A tyrosine on one of the target's helices is the landmark of this site: its broad ring offers a surface to pack against, and its hydroxyl can form hydrogen bonds. The target is a bacterial polyhydroxyalkanoic acid synthase, or possibly one domain of it, and its partner is an 85-residue minibinder. Every structure and effect described here is a computed prediction, untested by experiment.

Target sequence: MNKPLTVTIPHQLGREEAKRRLVTGIGQARGYLETVASRIEEQWTGDRLDFHLVALAQAVSGRIDVLDDRVEMEVQLPWALGLLANKIKDRVQRQGTLMLEKKS

Starting binder: MSPEQRILRALIQTIMLVGAVSVEQFHKAKRAGSSPEFIGTLRPYALATANSLKKLRELIEPGDKDFIQEVTDSIEFLEDFLRKN

Each candidate makes one replacement in the current lead, the best binder up to that point.

What happens with p.Val21Trp, which puts a large ring on the binder's first helix where valine rests against the target's Leu84? The predicted effect is neutral, and the starting binder remains the current lead. Tryptophan keeps that contact and reaches target Ala80, but binder Gln25 loses target Leu83, so gain and loss may cancel.

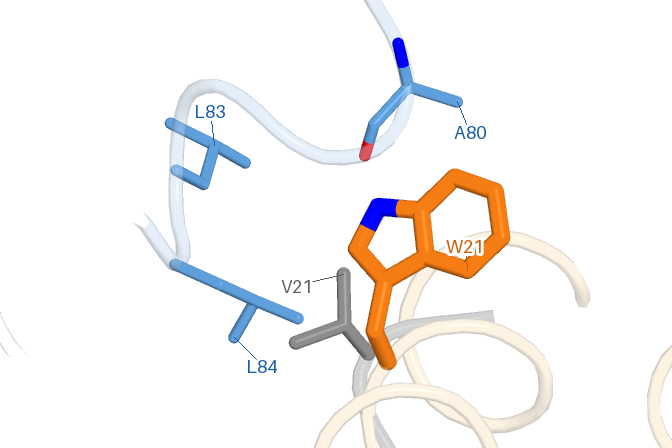
The p.Val21Trp replacement, with the old side chain in gray, the new one in orange, and target Ala80, Leu83 and Leu84 in blue. These views use one predicted model apiece and draw its polar contacts as dashes; some don't hold up in repeat predictions, and the text doesn't count them.

Binder Glu4 lies against target Gln28 and hydrogen-bonds through its backbone to Tyr32, the landmark tyrosine, so how does p.Glu4Ser fare? It is predicted to be helpful and is carried forward. Serine gives up Gln28 but keeps the backbone bond and adds a side-chain hydrogen bond to Tyr32. Its short reach probably suits a partner this close.

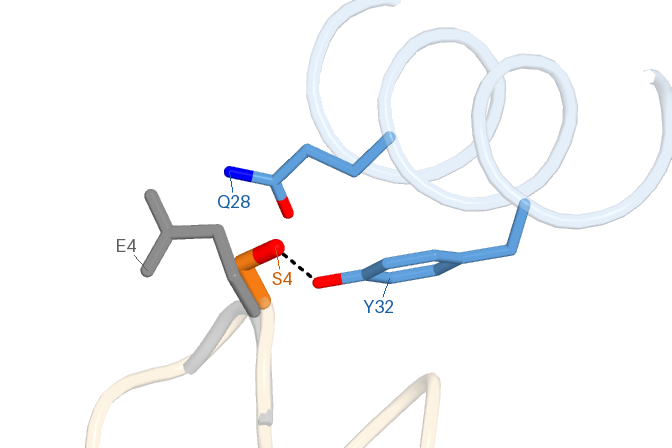
Target Gln28 and Tyr32 beside p.Glu4Ser.

What does p.Leu17Asp do, placing a charge where the binder's leucine touches target Leu84 and Lys87? The predicted effect is positive, and this candidate becomes the current lead. Aspartate still meets Leu84 and forms salt bridges with target Lys87 and Arg91, which likely explains the gain. Nearby, binder Thr14 picks up target Ile88 and Arg91, and binder Val21 meets target Leu83, although binder Tyr45 loses a hydrogen bond to target Gln58.

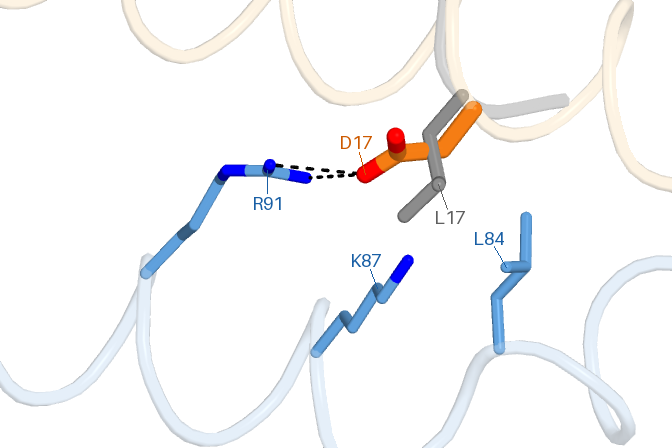
The p.Leu17Asp replacement with target Leu84, Lys87 and Arg91.

Does p.Pro3Thr matter, near the start of the first helix where proline only grazes target Gln28? It is predicted to be harmless but brings no gain, so proline stays. Threonine is just as loosely engaged, suggesting that this position contributes little to the interface.

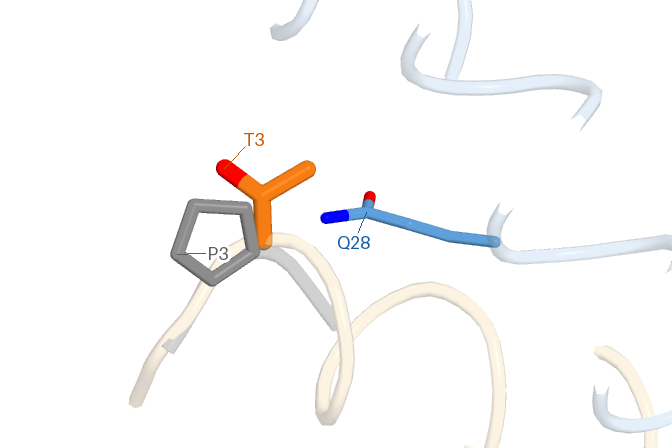
Target Gln28 near p.Pro3Thr.

Binder Ile7 nestles against target Gly25, Gln28, Ala29 and Tyr32, so what follows from p.Ile7Lys? The predicted effect is strongly negative, and isoleucine is retained. Lysine still reaches Gly25 and Gln28, hydrogen-bonding to the latter, but no longer packs against Ala29 or Tyr32, and binder Leu56 also loses Tyr32. A charged group is probably a poor exchange for snug nonpolar packing.

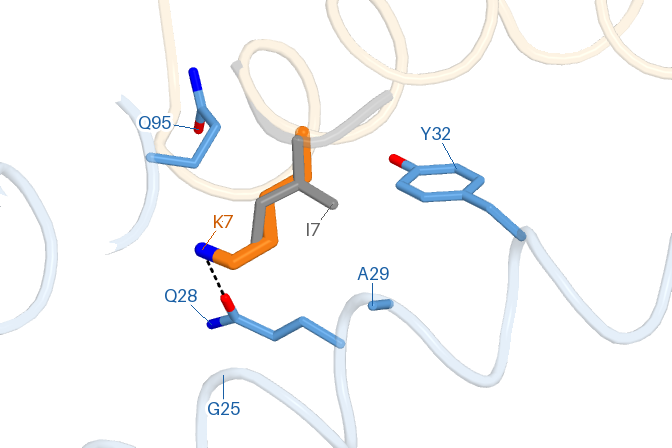
The p.Ile7Lys replacement among target Gly25, Gln28, Ala29, Tyr32 and Gln95.

How does a change of shape alone play out in p.Leu11Ile, where the binder's leucine contacts target Tyr32 and Leu33? This replacement is predicted to be helpful and joins the current lead. Isoleucine holds those contacts and adds target Ala29, while binder Tyr45 regains its hydrogen bond to target Gln58. Branching closer to the backbone may fit this stretch of target helix better.

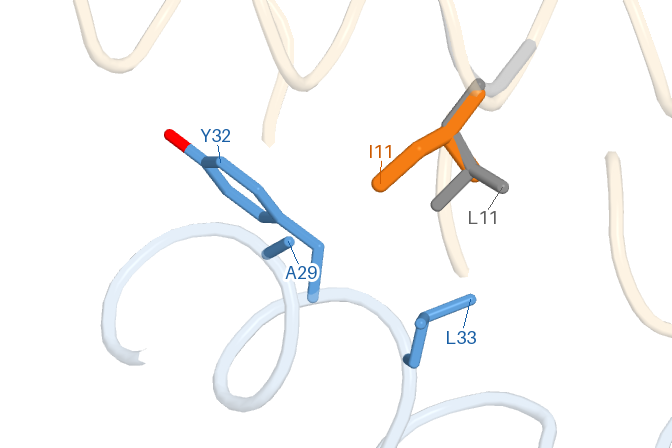
Target Ala29, Tyr32 and Leu33 around p.Leu11Ile.

What if an aromatic ring, through p.Asp17Phe, succeeds the aspartate that touches target Leu84 and pairs with target Lys87 and Arg91? The change is predicted to be very harmful, so aspartate stays. Phenylalanine keeps Leu84 but cannot form the salt bridges. With leucine and phenylalanine both trailing aspartate, negative charge appears to count for more here than hydrophobic bulk.

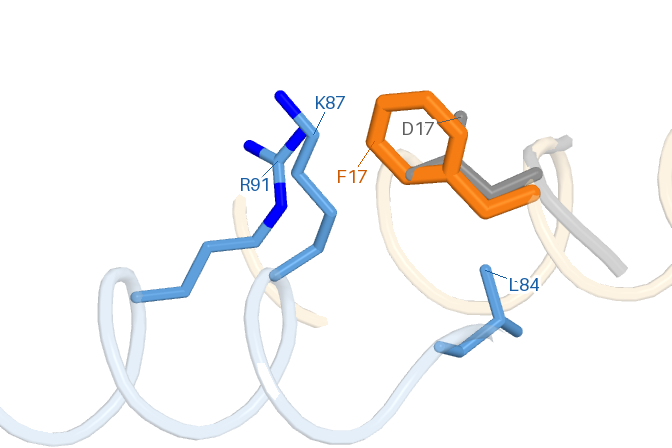
The p.Asp17Phe replacement facing target Leu84, Lys87 and Arg91.

Binder Gln13 now only brushes target Arg91, so what comes of making it acidic with p.Gln13Glu? The prediction is essentially unchanged, and glutamine is kept. Glutamate does form a salt bridge with Arg91. That arginine already pairs with binder Asp17, which may leave little to gain from another acid.

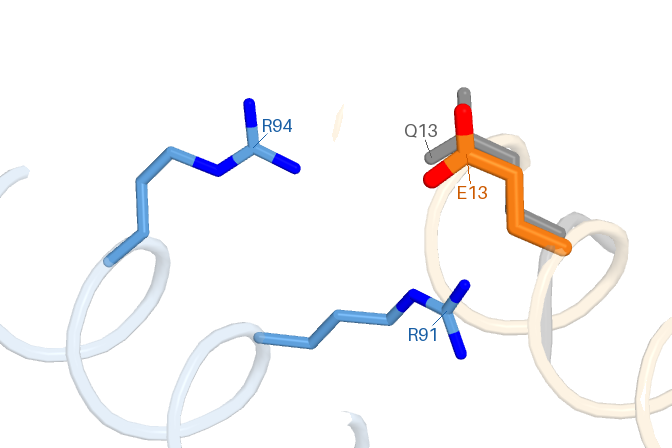
Target Arg91 and Arg94 alongside p.Gln13Glu.

How does a small polar side chain do in p.Ile7Ser, where the current lead's isoleucine covers target Gly25, Gln28 and Ala29? The predicted effect is negative, and the candidate is set aside. Serine makes only glancing contact with target Ala29, Tyr32 and Gln95. It probably leaves the space underfilled, and a new contact between binder Val18 and target Leu81 does not compensate.

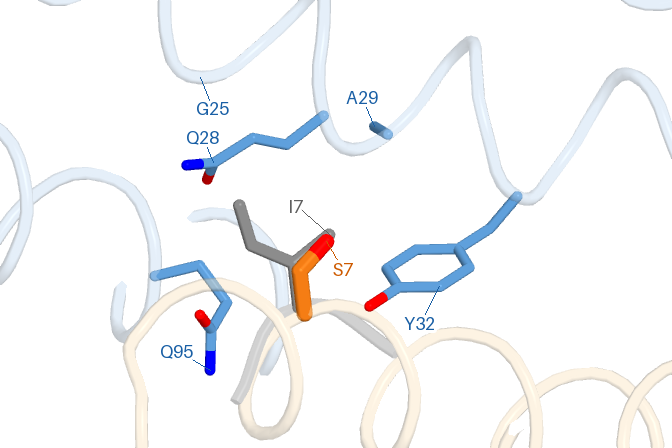
The p.Ile7Ser replacement with target Gly25, Gln28, Ala29, Tyr32 and Gln95.

On the binder's second helix, Lys55 leans on target Thr35, so what does trimming it with p.Lys55Ala do? The replacement is predicted to be harmless, though it is not adopted. Alanine scarcely reaches Thr35, which suggests that this contact is worth little.

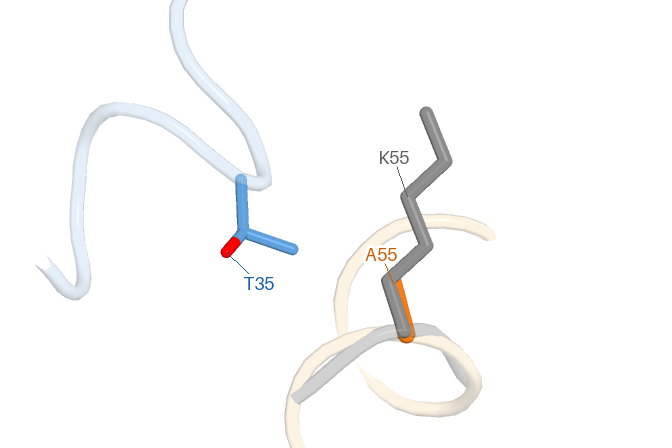
Target Thr35 next to p.Lys55Ala.

What about p.Leu59Tyr, a turn further along, where the binder's leucine sits against target Tyr32? The predicted effect is neutral, leaving the current lead as it is. The new tyrosine touches target Thr35 as well as Tyr32, but binder Lys55 and Leu56 lose Thr35. The packing seems merely to be redistributed.

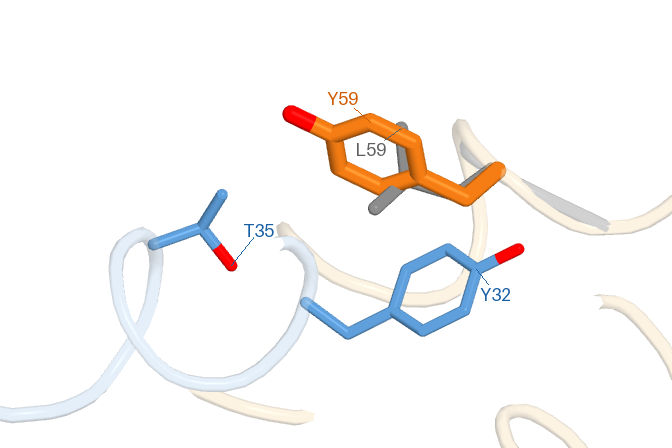
The p.Leu59Tyr replacement beside target Tyr32 and Thr35.

Back on the first helix, binder Val18 meets target Leu56 and Leu84, so how is the larger side chain of p.Val18Phe received? Its predicted effect is positive, and it is carried forward. The ring gives up Leu84 but spans target Leu56, Gln58, Ala80 and Leu81, plausibly filling a space between loop, strand and helix that valine cannot. Elsewhere, binder Lys55 gains target Val36, while it and binder Leu56 lose target Thr35.

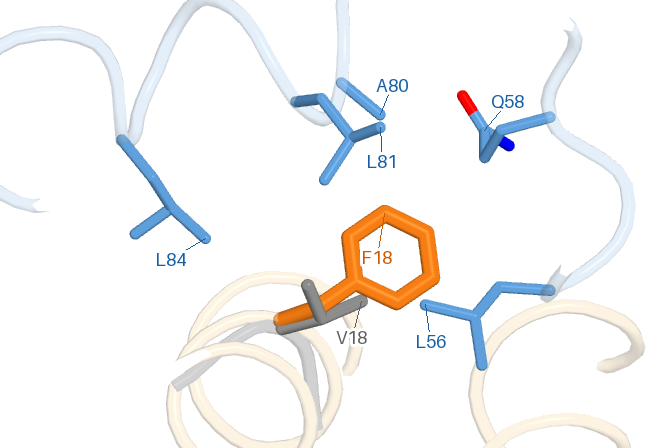
Target Leu56, Gln58, Ala80, Leu81 and Leu84 around p.Val18Phe.

What results from p.Ile7Asn, which puts an amide of similar size where isoleucine lies against target Gly25, Gln28 and Ala29? It is predicted to be harmful, so isoleucine remains. Asparagine hydrogen-bonds to Gln28 and to the backbone of Gly25, but the packing is lost. Taken with lysine and serine, this suggests that the position needs nonpolar contact, even when a polar group can find partners.

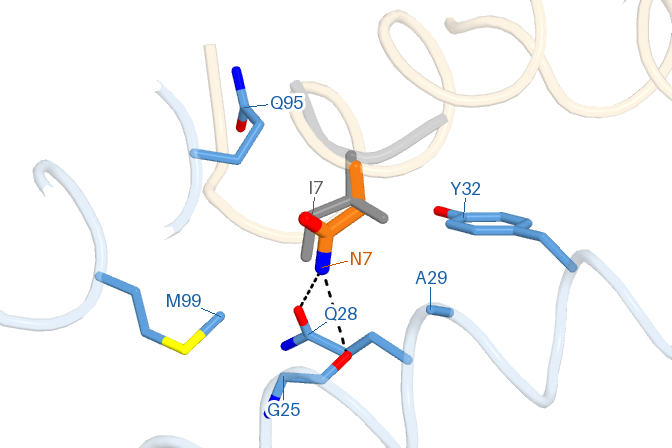
The p.Ile7Asn replacement amid target Gly25, Gln28, Ala29, Tyr32, Gln95 and Met99.

Binder Gln5 makes only faint contact with target Tyr32, so does p.Gln5Val change anything? No real difference is predicted, and glutamine stays. Valine hardly reaches the tyrosine either, and binder Leu56 slips off it. Position 5 probably lies too far to the side of the interface to matter much.

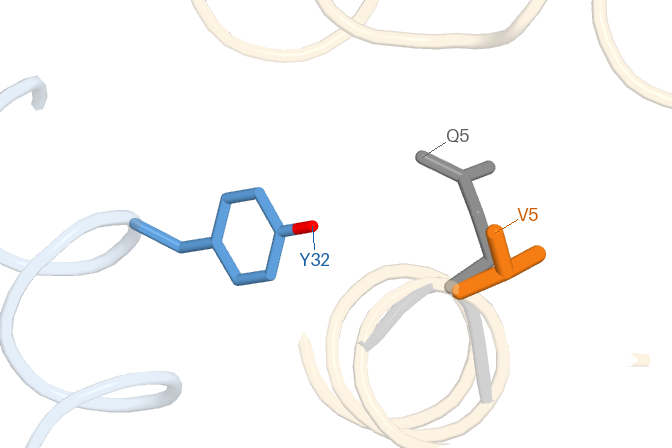
Target Tyr32 near p.Gln5Val.

How does p.Ile15Tyr turn out, given that the binder's isoleucine rests on Leu56 in a target loop? The predicted effect is neutral, and the candidate is not taken up. Tyrosine keeps that contact and extends to target Val36, while the binder's own Leu56 loses target Tyr32, perhaps offsetting the gain.

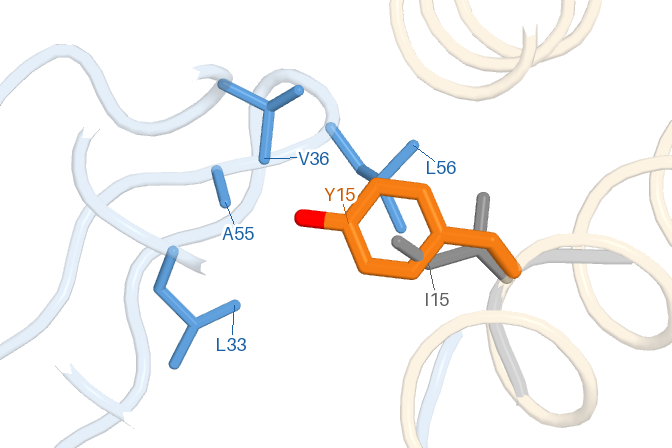
The p.Ile15Tyr replacement with target Leu33, Val36, Ala55 and Leu56.

Binder Phe18 contacts target Leu56, Gln58, Ala80 and Leu81, so what is the effect of an aliphatic side chain, as in p.Phe18Ile? It is predicted to be harmful, and phenylalanine is retained. Isoleucine touches target Leu56, Leu81 and Leu84 but misses Gln58 and Ala80. Binder Gln25, Tyr45 and Lys55 also lose target Trp79, Ala57 and Val36, respectively. Like valine, isoleucine seems to lack the reach of the ring.

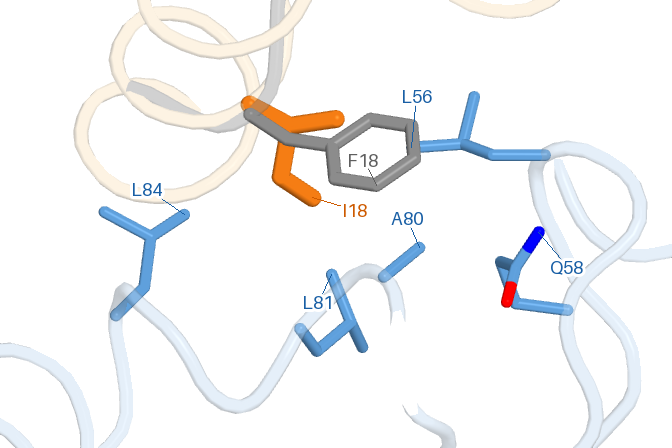
Target Leu56, Gln58, Ala80, Leu81 and Leu84 surrounding p.Phe18Ile.

The best design overall combines p.Glu4Ser, p.Leu11Ile, p.Leu17Asp and p.Val18Phe. It is predicted to be far better than the starting binder, and its interface is modelled with confidence.

Final binder: MSPSQRILRAIIQTIMDFGAVSVEQFHKAKRAGSSPEFIGTLRPYALATANSLKKLRELIEPGDKDFIQEVTDSIEFLEDFLRKN

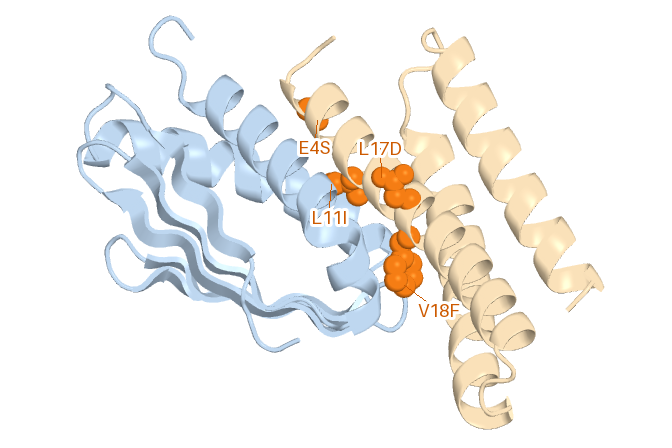
The whole final complex, with the target in pale blue, the binder in pale orange, and side chains that differ from the start as orange spheres.

For this target, the predictions favor a binder whose first helix carries most of the interface. They favor a small hydrogen-bonding side chain at position 4, facing target Tyr32, and isoleucines at positions 7 and 11 against the target helix running from Gly25 to Leu33. Position 17 does best with an acid that pairs with target Lys87 and Arg91, and position 18 with an aromatic ring reaching from target Leu56 to Ala80 and Leu81. The second helix adds packing along target Tyr32, Val36, Leu56 and Trp79.

The replacements tried at binder positions 3, 5, 13, 15, 21, 55 and 59 make little predicted difference, even when they add a contact. The choices to avoid are a polar or charged residue at position 7, a hydrophobic one in place of the acid at 17, and a smaller aliphatic side chain in place of the ring at 18.